# A nanobody on the helical face of a proteasome subunit

A phenylalanine stood among alanines and leucines on the helical face of the target, proteasome subunit alpha from Armatimonadota, with charged and polar residues nearby. The binder was a nanobody, numbered sequentially along its chain, as was the target. No binding was measured; all structures and outcomes here were computed predictions.

Target sequence: MITPYDWQEGIGNRAQYIEGKLTQGSPVIAVSLDSGILIYTRRRQSRKIFEVYDRLAFSAVGQQSDVEALRSAAVEFAHQEGFNRSEQDVTIQRLVTALSGPVKKAFSDFSAAPLVSRSLFTEVNESPDTDQFYVLDYDGDYAVSHFSAVVAGTHEQAEAAVTQLQDFDRTLDAAAASEKLRELWKTATEGSDEESKLGDLIEEAMHVDRSTAKENRFRLLEFKS

Starting nanobody: QVQLVESGGGPVEAGGSLRLSCAASGRTDRIYTMAWFRQAPGKEREFLSVLLVALNFISIADSVKGRFTMSRDPAKITVYLQMNGLKPEDTAVYYCAASSRILLEYYPDAGEYDDWGQGTQVTVSS

The predicted pose of the binder on its target:
């Protein structure tokens, strides 16, 4: 590195580039219900919400190839961890920690393209207050929360949406809850040009059931158009 | 199947440098992890460096950090190991390995790799 100023300017320019690519991303909203975790977004033709492991789900905002690379890495790590240790040892914290380093290095390596992704991982546990939500950003930094999390094209959109979830009725069933998240999604994308583009997107939601065995834990909701 | 061919080994004096190459062919679209290992006589294979292809992530083992660097050819599935400041204890057969899985924290384990090259001998004289 030549000087601290040159490095700081390069990192700042790289962050601005990625933020520009993310700004039109469709928000992903996740919330704990009594019954499990509900994850809601709108998408183009490709799915955005995926199972990773028994209690773990994934979604993201970003470039599709970069998001797919992170999803694949997460799935492979979870399976390796479950095989080498136990299924109970496969945790959201282990998974996100294993991804954080490679993502940070991809961001700081100016000789390669960064990973344009803002990822949301969820872990359903025995009760809503023990559920965990991790947001892994493009710089490898991550945040942990309970009850809810949002990833969006901007941190401002995500923070506004999280604020709207503070008094969410967790006793709602998945269908009723998804109607509430639909309205939240619309509010979170309020802003003329982005709202009109995002409004043409297909609804996608997944309910991650708290008590069901893993083969039936993950259910995609159906929406009428 | 993936075929891996190492090259660039040979004799070198202590303090010298070598650049190893590993060219991949066959089903290279299924390569998600590539790594360098070495094996000295009577020892187990030692992890040296890794590339996680889709994540653009390179890591170097602490034992050779600062002396060895790994790089890739962006146009092909070819990886390089640049070895500087070579010592007699670096004498070993150097292997290229590949996996069809993205091996996050498991990439140091030789058992995780599906395909191996034939190896190239590096001999460092004092």

Initially, CDR2 placed Leu55 against target Ala69, Leu70 and Leu115, and Phe57 against target Pro102 and Lys105. In CDR3, Leu104, Glu105 and Tyr106 gathered around the target's phenylalanine, Phe77. Each variant was built from and compared with the template, the best design so far.

## Around target Phe77 and Pro102

The likely effect of L55N+L104F+E105A+Y106F was much weaker predicted binding. The mutations made a hydrophobic CDR2 contact polar and removed the groups that formed a salt bridge with target Arg94 and a hydrogen bond with target Glu81. No reliable pose emerged, and no single mutation could be blamed.

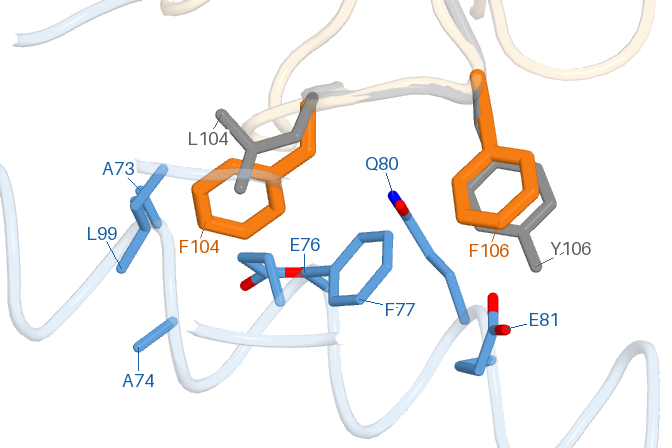
L104F+Y106F, laid onto the template's pose near target Phe77, Glu81 and Leu99, with old side chains gray, new ones orange and target residues blue. In every panel, a dashed line is a polar contact in that particular model; the text counts only contacts that most of the models share.

There was reason to expect that L103W made binding much weaker. Binder Leu103 had only grazed target Gln80, whereas tryptophan lay against target Ala98, Leu99 and Pro102. The binder shifted, separating its Leu55 from target Ala69 and its Phe57 from target Pro102. The bulky ring apparently gained contacts at the expense of existing ones.

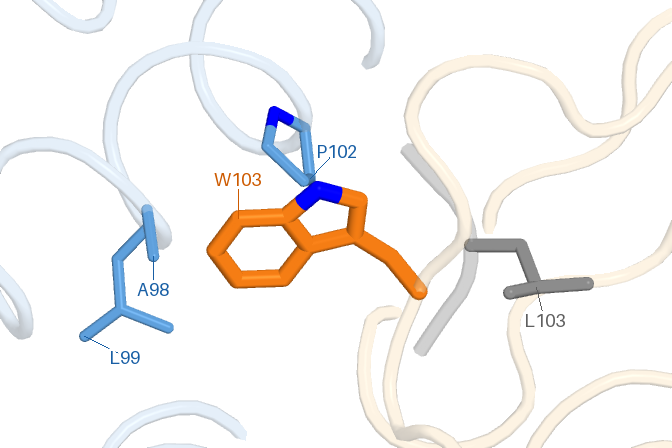
L103W beside target Ala98, Leu99 and Pro102, with the old binder laid onto the new pose.

In the L55F+I102Y+Y106H variant, the binder's predicted hold on the target was weaker. Binder Phe55 gave up target Ala69 but reached Ala73, Pro102 and Val103. In CDR3, Tyr102 lacked the contact with target Ser72, and His106 kept the hydrogen bond to target Glu81 but left Phe77 and Asn84. These losses may have outweighed the gains.

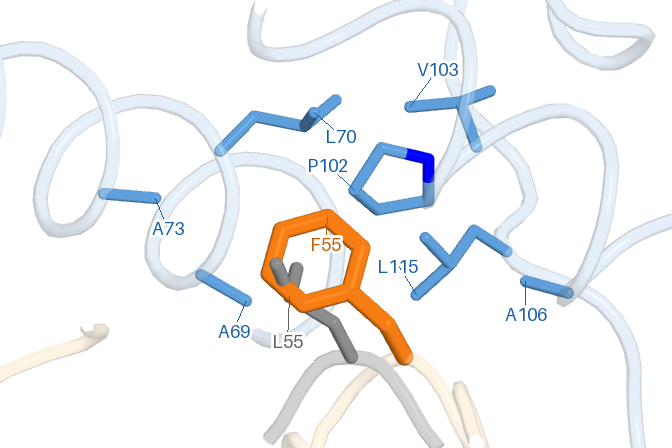
L55F among target Ala69, Leu70, Ala73, Pro102, Val103 and Leu115.

Modeling suggested that, upon E105Y+Y106N+E112T, the binder lost much of its affinity. It adopted a different pose, with Tyr105 against target Gly101, Pro102 and Lys105, and neither of the other new residues in steady contact. Losing the salt bridge to target Arg94 and the ring beside target Phe77 plausibly unseated CDR3.

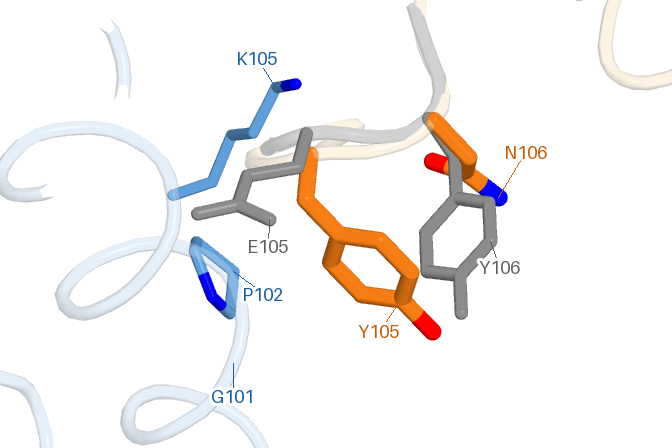
E105Y+Y106N with target Gly101, Pro102 and Lys105, the old binder laid onto the new pose.

The likely effect of L55V+F57Y+E105S+Y106I was a large drop in predicted binding. No dependable pose was found, although a shorter side chain facing target Leu70 and the loss of the charge facing target Arg94 were possible causes.

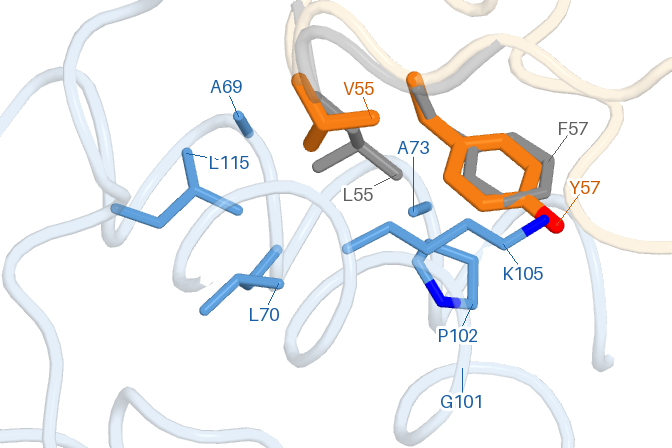
L55V+F57Y, laid onto the template's pose near target Leu70, Pro102 and Lys105.

There was reason to expect that F57V+S59G+L103W+Y106R weakened binding greatly. This variant also lacked a reliable pose. It repeated the tryptophan that had been unfavorable alone and removed the rings facing target Pro102 and Phe77, so the effect of changing peripheral binder Ser59 could not be separated.

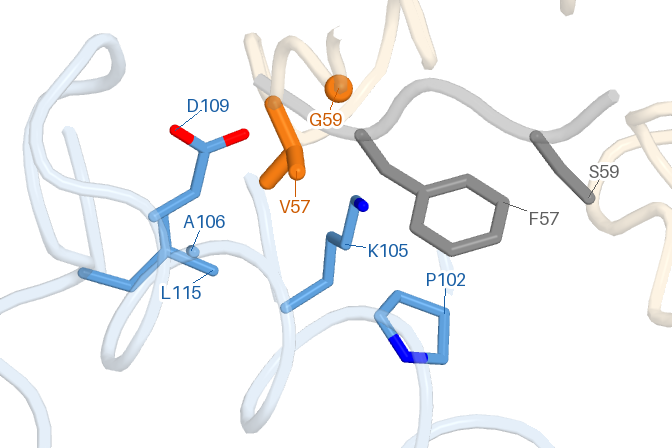
F57V+S59G near target Pro102, Lys105, Ala106 and Asp109.

## Along the target helix from Ala69 to Gln80

In the A54I variant, the binder's predicted hold was stronger. Ala54 in CDR2 had only brushed target Ala69 and Leu115, while isoleucine rested against target Ser72, Ala73 and Glu76, probably covering helix surface that a methyl group could not reach. The pose shifted: binder Tyr32 met target Glu76 and binder Leu52 met target Pro102, although some CDR3 contacts were lost. This variant became the template.

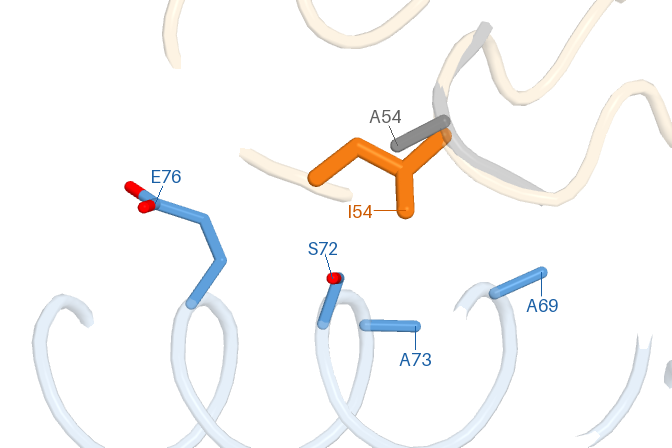
A54I beside target Ala69, Ser72, Ala73 and Glu76, with the old binder laid onto the new pose.

Modeling suggested that, upon R101P, the binder's affinity fell sharply. Neither arginine nor proline did more than skim the target near Gln80, yet binder Leu104 lost target Phe77 and Ala98 while other contacts formed. Proline restricts the backbone and may have reshaped CDR3 from a position that hardly met the target.

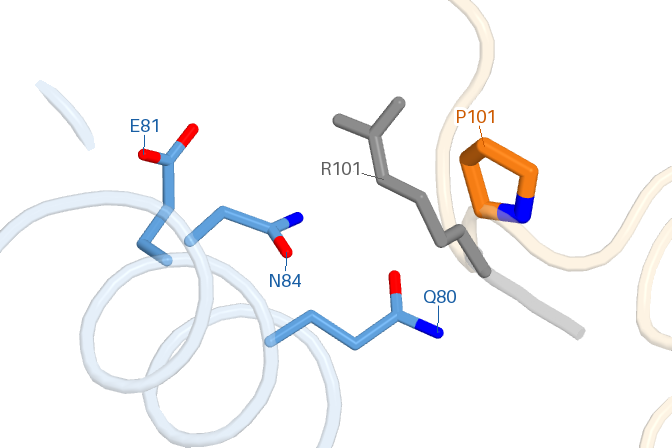
R101P near target Gln80, Glu81 and Asn84.

The likely effect of F57Y+R101Q+I102H+L104I was far weaker predicted binding. Binder Gln101 gained a hydrogen bond to target Gln80, as did binder His102 to target Ser72. However, the pose moved, parting binder Tyr57 from target Ala106 and undoing several contacts that had arrived with A54I. The new hydrogen bonds apparently did not compensate.

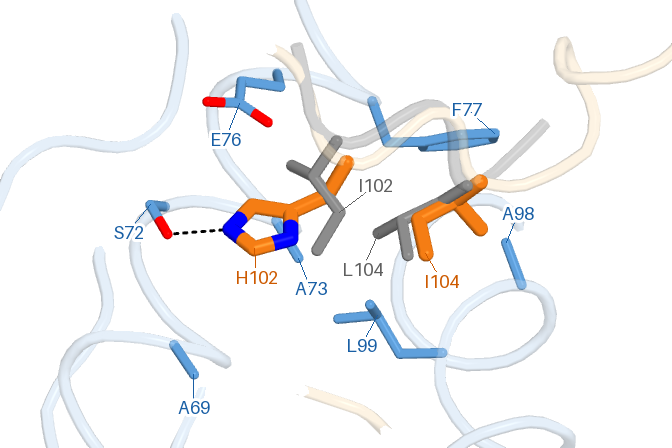
I102H+L104I near target Ser72, Glu76, Phe77 and Leu99, with the old binder laid onto the new pose.

There was reason to expect that L55S made binding much weaker. The template's Leu55 had covered target Ala69, Leu70 and Ala73, and with serine the binder could not be placed confidently. This single mutation suggested that the nonpolar patch needed a sizable hydrophobic partner.

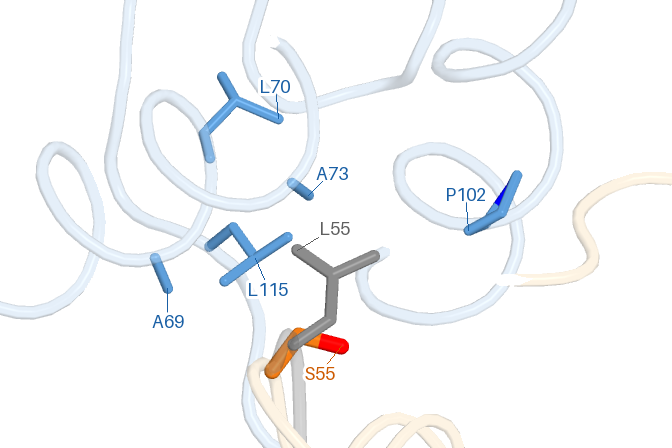
L55S, laid onto the template's pose near target Ala69, Leu70 and Ala73.

In the F57N+I102W+Y106S variant, the predicted hold was far weaker, with no trustworthy pose. Binder Tyr106 had no steady contact in this template, so suspicion fell on the other mutations. Asparagine removed the ring over target Pro102, and tryptophan may have been too large for the space beside target Ala73, Glu76 and Phe77.

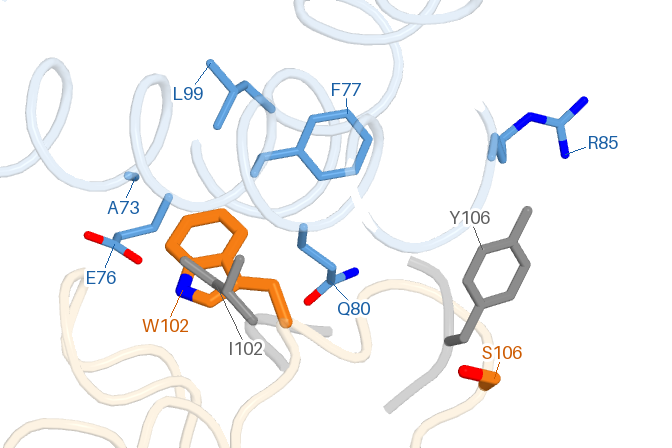
I102W+Y106S near target Ala73, Glu76, Phe77 and Gln80.

Modeling suggested that, upon Y32T+L52K+L55D+S100T, the binder lost a great deal of affinity. Its position was again uncertain. Charged residues replaced the leucines facing target Pro102 and Leu70, and burying charge against nonpolar surface was probably costly. The CDR1 ring beside target Glu76 was also gone.

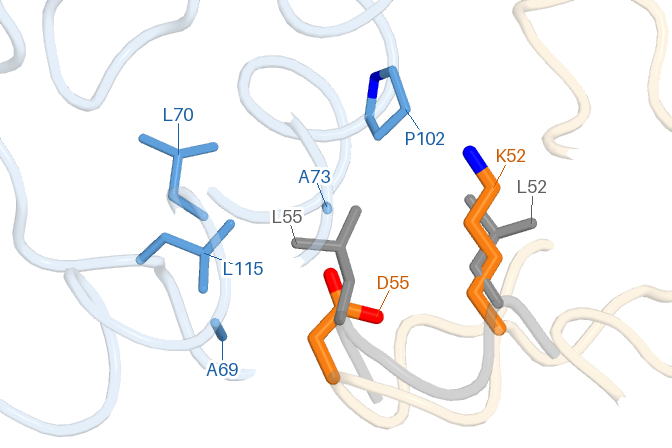
L52K+L55D, laid onto the template's pose near target Leu70, Ala73 and Pro102.

## Target Arg94, Lys105 and Glu76

The likely effect of S100R+E105D+Y106R was stronger predicted binding. The template's Glu105 had touched target Ala98 without its original salt bridge; Asp105 kept that contact and paired with target Arg94. Binder Arg100 retained a backbone hydrogen bond to target Gln80, and binder Arg106 made no steady contact. The restored bridge was a plausible cause, though not isolated, and all three mutations entered the template.

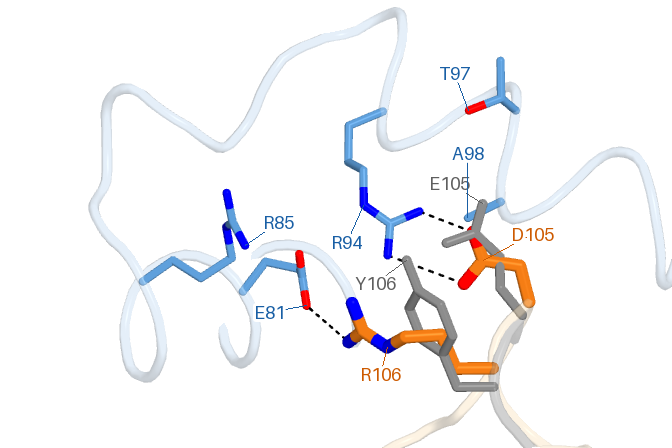
E105D+Y106R near target Glu81, Arg85, Arg94 and Ala98.

There was reason to expect that Y32K+F57L+I102S made binding far weaker. Binder Lys32 and Ser102 formed a salt bridge and a hydrogen bond, respectively, with target Glu76. However, serine abandoned isoleucine's contacts with target Ala73 and Phe77, and binder Leu57 no longer reached target Lys105. Polar gains again seemed a poor exchange for close packing.

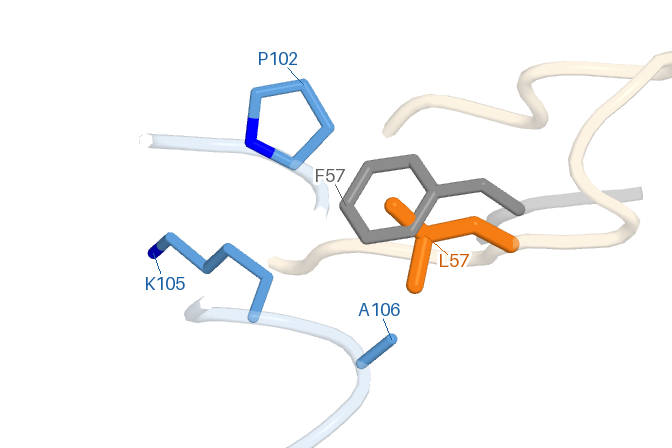
F57L beside target Pro102, Lys105 and Ala106.

In the V53I+I54L+D105E+Y107W variant, the predicted hold was stronger. Binder Tyr107 had scarcely reached target Lys105, whereas tryptophan lay against both it and Pro102. Binder Leu54 stayed on target Ala73 and Glu76, binder Glu105 preserved the salt bridge, and binder position 53 still made no steady contact. The larger ring may have contributed, but it was not tested alone. All four mutations were carried forward.

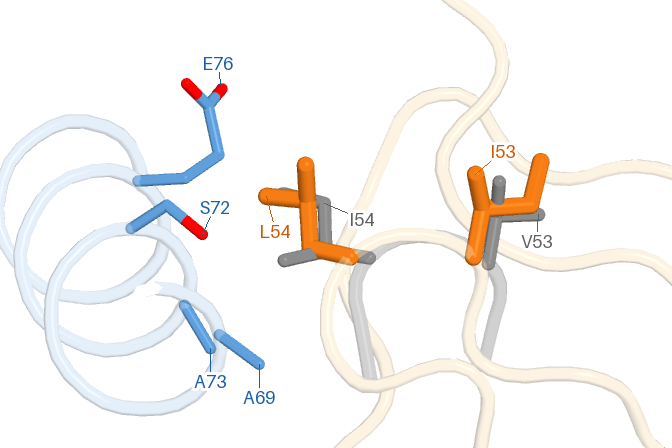
V53I+I54L near target Ala69, Ser72, Ala73 and Glu76.

Modeling suggested that, upon I102H, the binder lost affinity. Histidine kept the contact with target Ala73 and the backbone hydrogen bond to target Gln80, but lost target Glu76 and Phe77. A flat, polar ring probably fitted this surface less well than branched isoleucine.

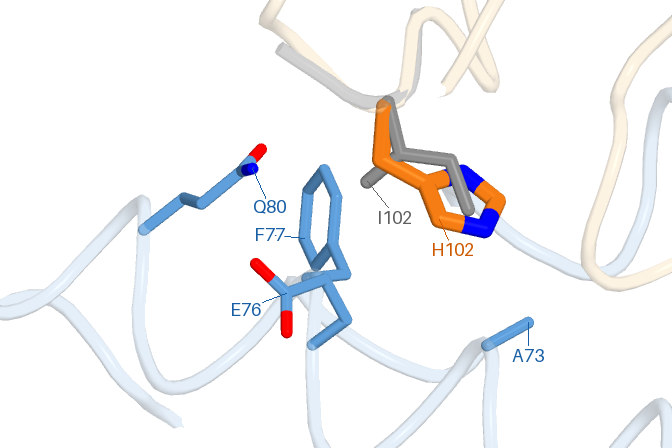
I102H beside target Ala73, Glu76, Phe77 and Gln80.

## The interface as a whole

The best design was the V53I+I54L+D105E+Y107W variant, predicted to bind far better than the starting nanobody. Its net mutations were V53I+A54L+S100R+Y106R+Y107W, since binder position 105 had returned to glutamate.

Final nanobody: QVQLVESGGGPVEAGGSLRLSCAASGRTDRIYTMAWFRQAPGKEREFLSVLLILLNFISIADSVKGRFTMSRDPAKITVYLQMNGLKPEDTAVYYCAASRRILLERWPDAGEYDDWGQGTQVTVSS

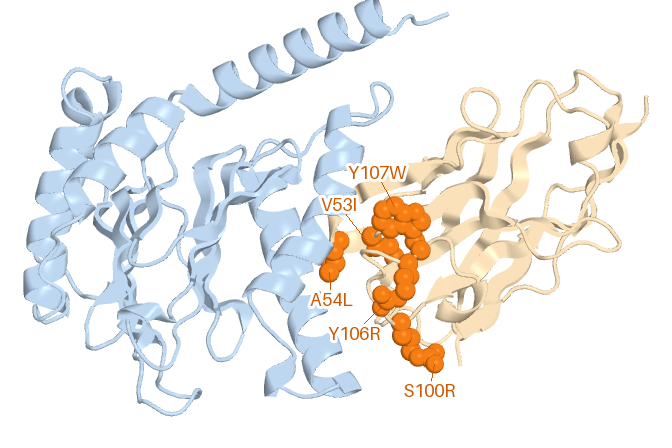
The final complex, with the target pale blue, the binder pale orange and side chains that differ from the start as orange spheres.

The predictions favored hydrophobic cover across the target's helices. In CDR2, that meant isoleucine or leucine at 54 against target Ala73, Leu55 against target Ala69 and Leu70, and Phe57 over target Pro102 and Lys105. In CDR3, Ile102 and Leu104 met target Phe77, while Trp107 added a ring at target Pro102. Single mutations supported the preferences at binder positions 54, 55 and 102; the others rested on combined variants.

Around this core, the favored designs paired glutamate or aspartate at binder position 105 with target Arg94 and offered backbone hydrogen bonds to target Gln80. The final model also linked binder Tyr32 to target Glu76 and framework Lys65 to target Asp109. Binder Arg106 sat near the like charge of target Arg94, so its retention was no proof of benefit.

The predictions disfavored small or polar residues at binder position 55, histidine at 102, tryptophan at 103 and proline at 101. More broadly, they argued against giving up hydrophobic contacts for extra hydrogen bonds.